# Reading a minibinder's interface with a Bet v I/Major latex protein

The starting design is a 93-residue minibinder that lays its first and third helices against the target, a Bet v I/Major latex protein domain-containing protein from Pentapetalae.

Target: MPEQMEVDVEVKTSPEKLWDTLTNSVTVFPTAFPELYKTIEVLEGDGKSPGSVRLLTFTDGNPFAVSKEKIEAVDDEKRTVTYSVIDGDLMKFYKTYKCHIYVEPKGEGSLVKWTCDYEKVVDDPNEPVMIKDFAVKTFKDIEEYHLKA

Starting design: MKKILYEFKKGNLSNIIKADGNRYFIKLGKHEVEVKLSEKTVELIIMVLSRRVKYLSKRKSDEELDEYFSKLIKMLKNGGFLDFLFFLMIDLR

Binder helix 1 runs past the target's Lys92, Phe93 and Asp60–Ala65 loop. Helix 3 meets the target's Val122–Val129 loop and the helix beginning at Met130. Every structure and binding effect here is computed, so however believable, none is a measurement.

Each variant is built on the reference, the best design so far. Substituted residues are the binder's, and the partners they touch are the target's.

## Helix 3 and the binder's tail

Q: Phe81 rests against the target's Phe93 and Val122, its backbone hydrogen-bonded to Asp124. If I introduce Phe81 to Leu, does predicted binding go down?

A: No, it goes up, and this variant becomes the reference. Leucine keeps those partners, so a smaller hydrophobic group may simply fit better. The binder's Arg93 also gains a salt bridge to Asp141.

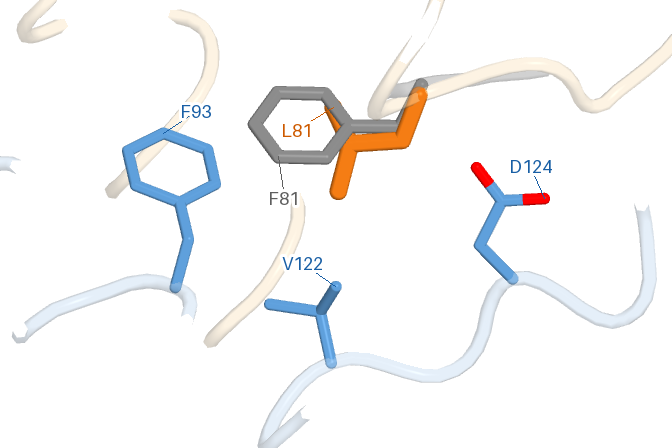
Phe81 to Leu beside Phe93, Val122 and Asp124, with the old side chain gray, the new one orange and target residues blue. Dashes in these pictures mark polar contacts in a single prediction; only those that persist from model to model count as bonds in the text.

Q: Besides that salt bridge, Arg93 hydrogen-bonds to Thr138 and touches Leu36, Phe134 and Lys137. What does Arg93 to Trp do to the modelled interaction?

A: It loosens it greatly, leaving no reliable pose. Tryptophan cannot form the salt bridge, and its rigid bulk may be hard to accommodate.

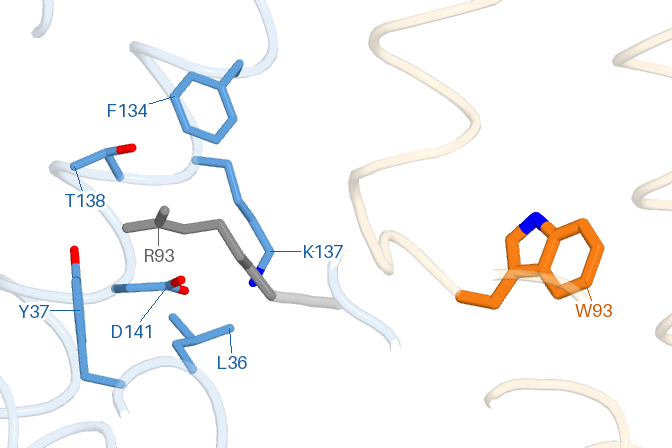
Arg93 to Trp, overlaid on the earlier pose, near Leu36, Thr138 and Asp141.

Q: Phe86 sits against the target's Met130, Ile131 and Phe134. Where does Phe86 to Met land relative to the reference?

A: Far below it, with no dependable placement predicted. Methionine is hydrophobic too, but this patch probably needs a broad, rigid ring.

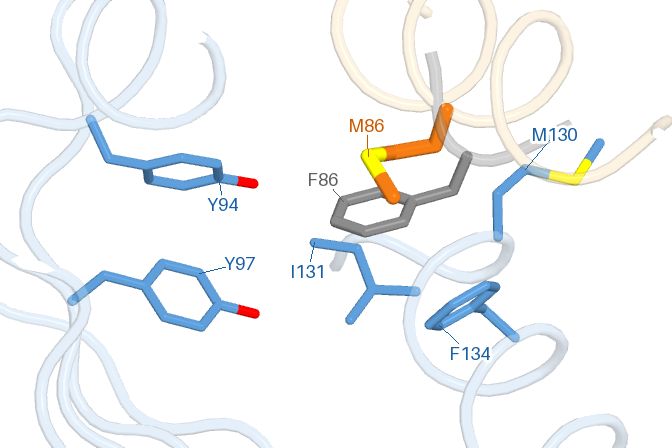
Phe86 to Met near Met130, Ile131 and Phe134.

Q: Leu81 touches Phe93 and Val122, while Met89 touches Pro63, Phe64 and Phe134. How does a variant combining Leu81 to Met and Met89 to Leu bind?

A: Much more weakly than the reference, by prediction, and its position is uncertain. Both substitutions change shape while staying hydrophobic, and we cannot tell which is responsible.

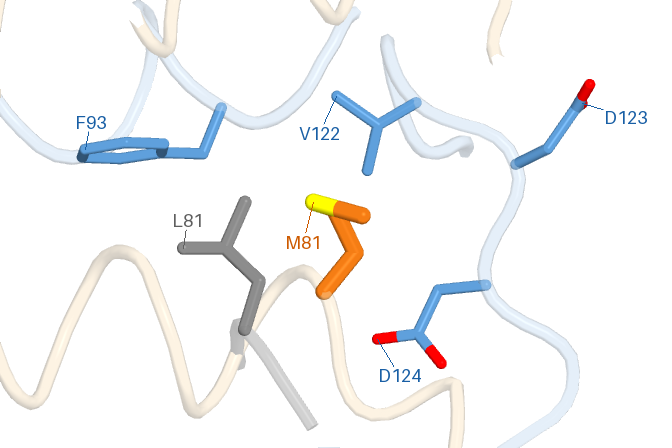
Leu81 to Met near Phe93, Val122 and Asp124.

Q: Return to Phe86, on its Met130, Ile131 and Phe134 patch. If I introduce Phe86 to Lys, does predicted binding drop?

A: Yes, steeply, and no convincing complex emerges. The ring is lost again, and burying a charge among hydrophobic groups probably adds to the cost.

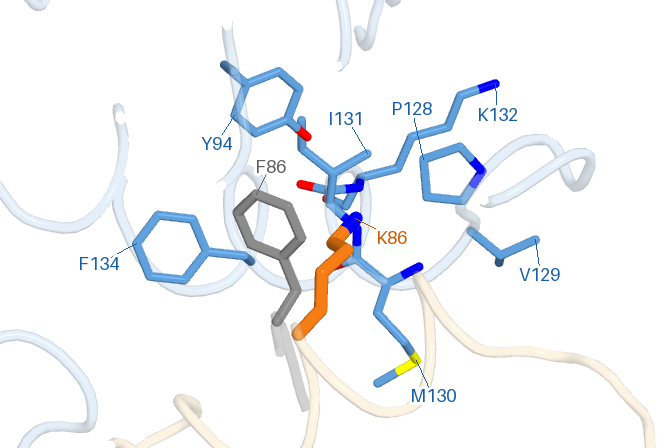
Phe86 to Lys, overlaid on the earlier pose, near Met130, Ile131 and Phe134.

## Helix 1 and the packing along helix 3

Q: Leu44 lies against the target's Lys92 and Phe93. What does Leu44 to Glu do to the computed interaction?

A: It loosens it severely, and the binder finds no clear seat. Lys92 might seem a welcoming partner, but a carboxylate probably sits poorly against Phe93's ring.

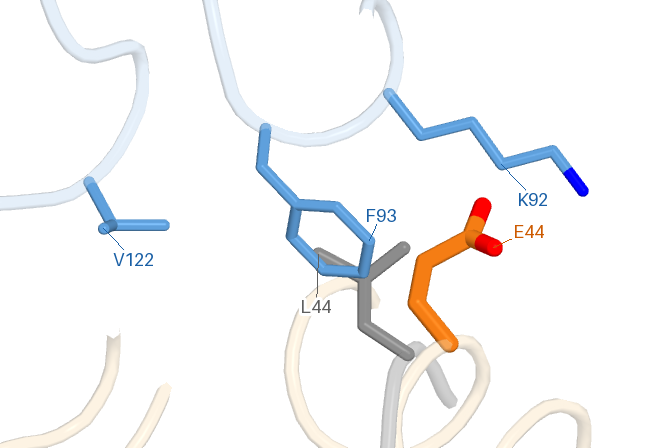
Leu44 to Glu near Lys92, Phe93 and Val122.

Q: Arg52 hydrogen-bonds to the backbone of the target's Gly61. Where does Arg52 to Lys land?

A: Far below the reference, without a trustworthy predicted pose. The charge is preserved, which suggests that arginine's reach or hydrogen-bonding geometry matters.

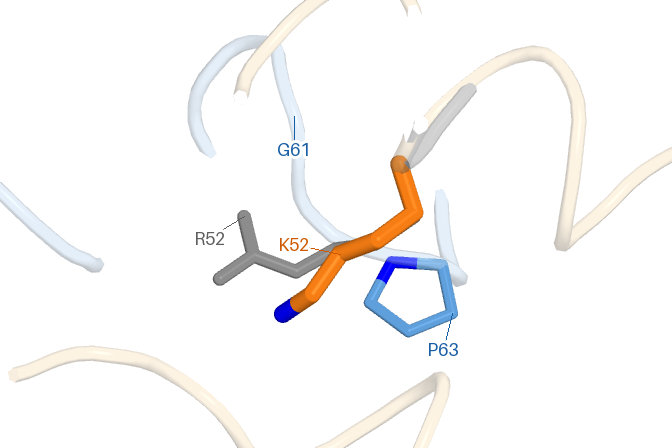
Arg52 to Lys, overlaid on the earlier pose, near Gly61 and Pro63.

Q: Phe87 leans on the target's Met130. How does the Phe87 to Ala variant bind?

A: It is predicted to bind far more weakly, with no settled arrangement. A methyl group probably cannot cover Met130 as the ring does.

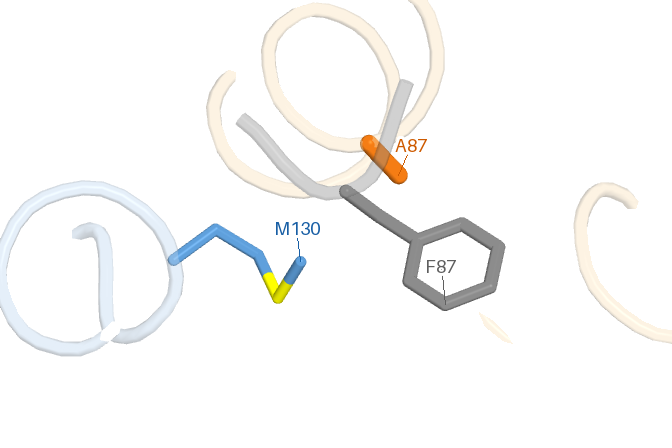
Phe87 to Ala beside Met130.

Q: Leu85 contacts the target's Phe64 and Phe93. If I introduce Leu85 to Val, does predicted binding fall?

A: No, it rises, and this variant becomes the reference. Valine touches the same rings. Perhaps the shorter side chain lets them sit more comfortably, but the contacts alone do not explain the gain.

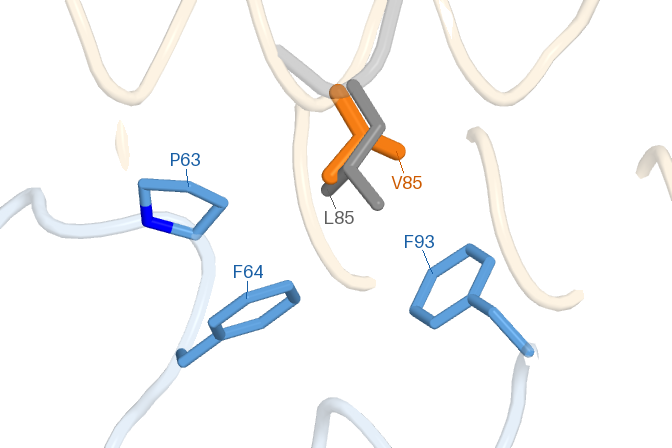
Leu85 to Val near Pro63, Phe64 and Phe93.

## The loops on both sides

Q: Gly80, in a binder loop, only grazes Asp124 and Asn126. What does Gly80 to Ser do to the predicted interaction?

A: Nothing notable; the interaction holds and the reference stays. Serine adds a hydrogen bond to Asn126, which may earn little because water competes for such partners.

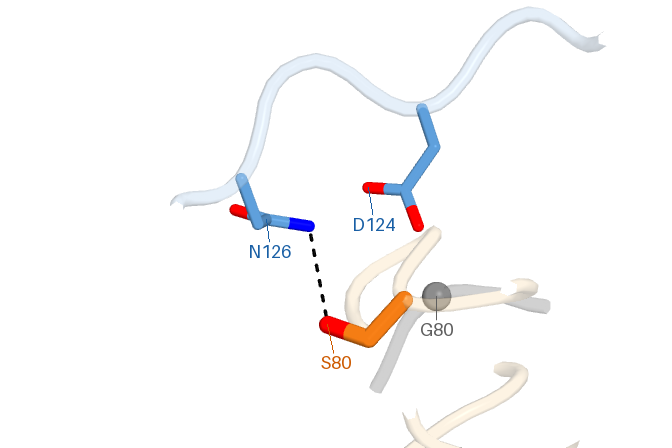
Gly80 to Ser beside Asp124 and Asn126.

Q: Arg52 still donates its hydrogen bond to Gly61. Where does Arg52 to Ile land?

A: Below the reference in predicted binding. Isoleucine merely brushes Gly61 and Pro63 and cannot make that bond, again pointing to arginine's polar tip. Why it costs less than lysine did, on an earlier reference, is unclear.

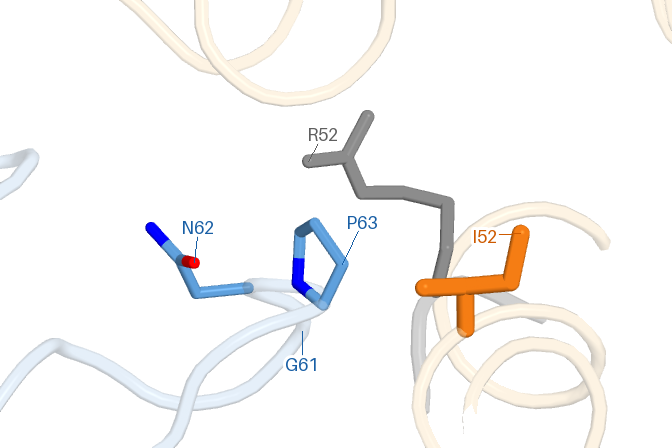
Arg52 to Ile near Gly61, Asn62 and Pro63.

Q: In the present reference, the binder's Arg93 has only a glancing contact with Glu35. How does the Arg93 to Tyr variant bind?

A: About as the reference does, by prediction, so it is not kept. Tyrosine finds no consistent partner. Unlike when tryptophan was tried, there is no salt bridge to lose, which may explain the difference.

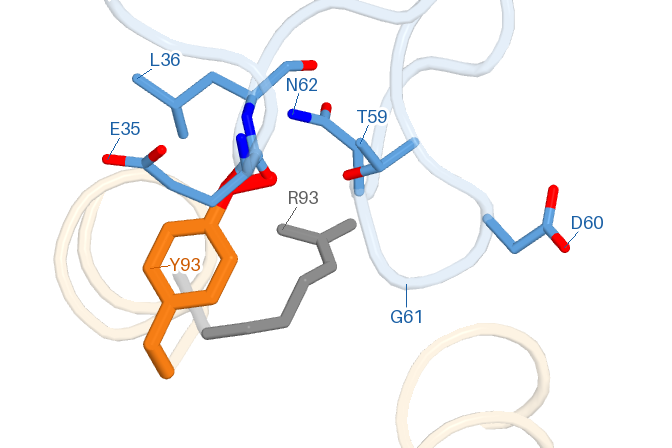
Arg93 to Tyr, shown with Glu35, Leu36 and the Thr59–Asn62 stretch.

Q: Arg51 hydrogen-bonds to Pro63's backbone and forms a salt bridge with the target's Asp89, though it lies near the positive Lys92. If I introduce Arg51 to Thr, does predicted binding go down?

A: Yes, sharply. Threonine touches Pro63 but makes neither polar link, and that loss apparently outweighs any relief from repulsion.

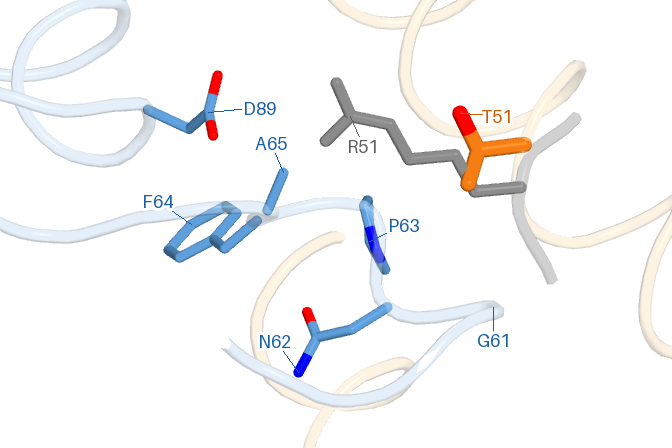
Arg51 to Thr near Pro63, Phe64 and Asp89.

## Around the target's Met130 and Phe93

Q: Asp83 touches Pro128 and hydrogen-bonds to the backbone of Val129 and Met130. What does Asp83 to Tyr do to the modelled interaction?

A: It loosens it drastically, leaving the pose in doubt. A small carboxylate suits the free backbone NH groups at the start of a helix, and a bulky ring probably cannot take over that role.

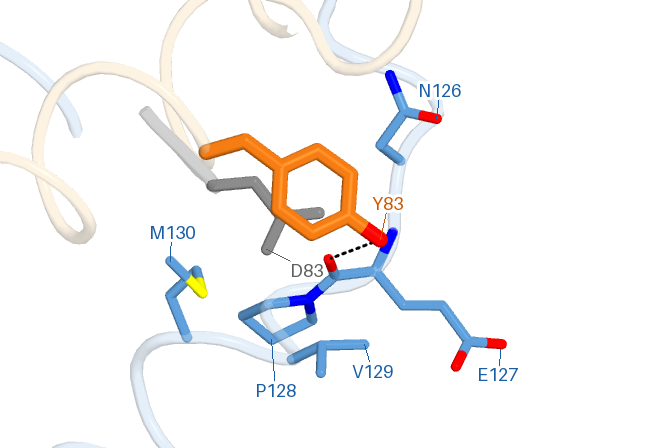
Asp83 to Tyr near Pro128, Val129 and Met130.

Q: Leu44 now touches just the target's Phe93. Where does Leu44 to Ala land?

A: Above the reference in predicted binding, and it is carried forward. Alanine contacts both Lys92 and Phe93, while the binder's Val48 gains Phe64 and Phe93. A small, uncharged side chain may let helix 1 settle closer, without the penalty suspected for glutamate.

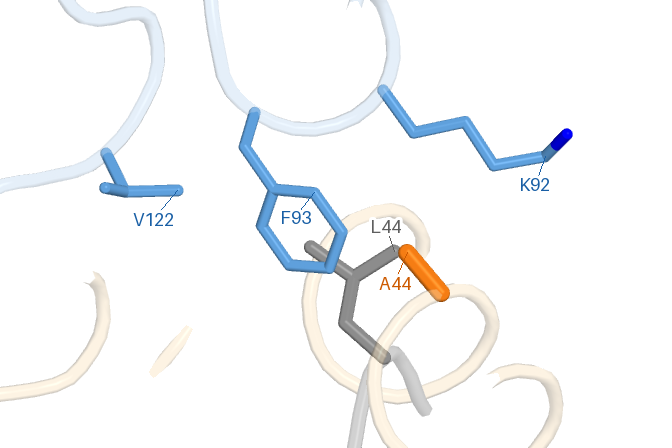
Leu44 to Ala near Lys92, Phe93 and Val122.

Q: Gly80 skims Asp124 and Asn126, and Asp83 holds the Val129 and Met130 backbone. How does a variant with Gly80 to Tyr and Asp83 to Leu bind?

A: Far more weakly than the reference, as modelled, with no credible docking. Losing the carboxylate fits the earlier result at 83, but tyrosine at 80 could contribute too.

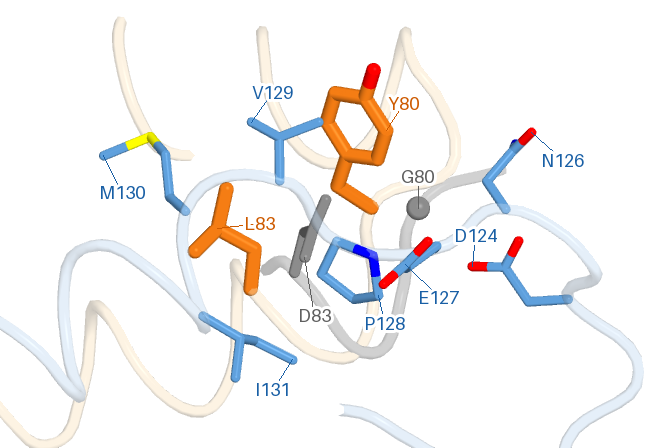
Asp83 to Leu and Gly80 to Tyr near Asp124, Asn126, Val129 and Met130.

Q: Gly80 remains at the edge of Asp124 and Asn126, while Phe86 now touches Tyr94, Tyr97, Met130, Ile131 and Phe134. If I introduce Gly80 to Asp with Phe86 to Trp, does predicted binding go down?

A: No, it goes up, and both substitutions are kept. Tryptophan retains phenylalanine's partners, reaches the target's Leu90 and hydrogen-bonds to Tyr94. Asp80 hydrogen-bonds to Asn126, though near the like-charged Asp124. A better-filled pocket is a plausible reason, but neither substitution is tested alone.

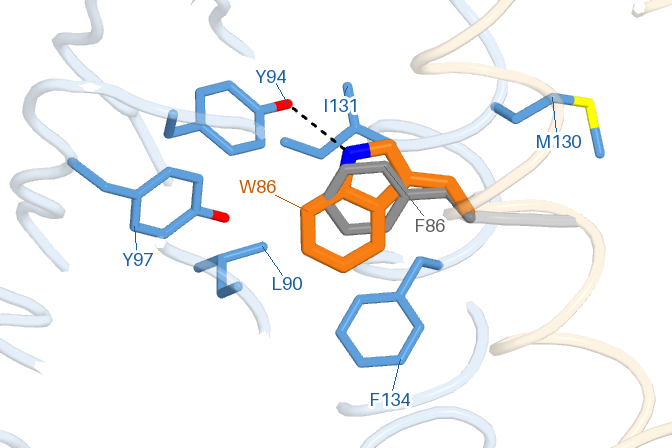
Phe86 to Trp among Leu90, Tyr94, Tyr97, Met130, Ile131 and Phe134.

## What the target wants

That last variant is the best overall, carrying Leu44 to Ala, Gly80 to Asp, Phe81 to Leu, Leu85 to Val and Phe86 to Trp. It is predicted to bind far better than the start, with a confidently modelled interface.

Final design: MKKILYEFKKGNLSNIIKADGNRYFIKLGKHEVEVKLSEKTVEAIIMVLSRRVKYLSKRKSDEELDEYFSKLIKMLKNGDLLDFVWFLMIDLR

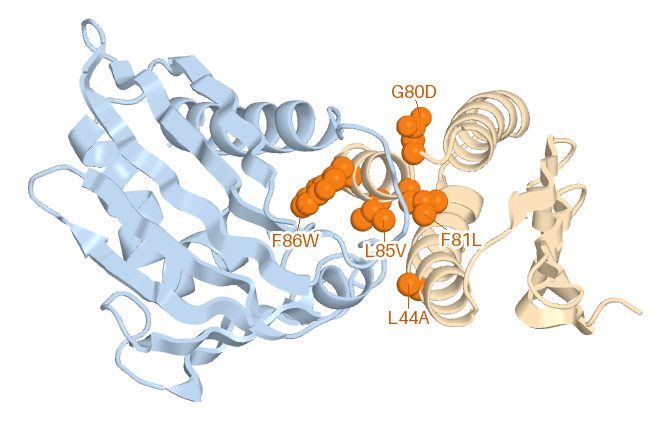
The whole final complex, with the target pale blue, the binder pale orange and side chains that differ from the start as orange spheres.

The predictions favor a hydrophobic core with sizes matched to each site. Binder position 86 wants a large aromatic against the target's Met130, Ile131 and Phe134, and position 87 favors phenylalanine over alanine beside Met130. Around the target's Phe93, smaller nonpolar residues do better: Ala44, Leu81 and Val85.

They also favor polar anchors to the target's backbone, with Arg51 and Arg52 holding the loop around Gly61 and Pro63, and Asp83 holding Val129 and Met130. Position 80 tolerates small polar residues, while the effect of changing 93 seems to depend on the tail's pose.

The changes to avoid, on these predictions, are a charge at 44 or 86, loss of the ring at 86 or 87, and replacement of the polar anchors, even by a swap as mild as arginine to lysine.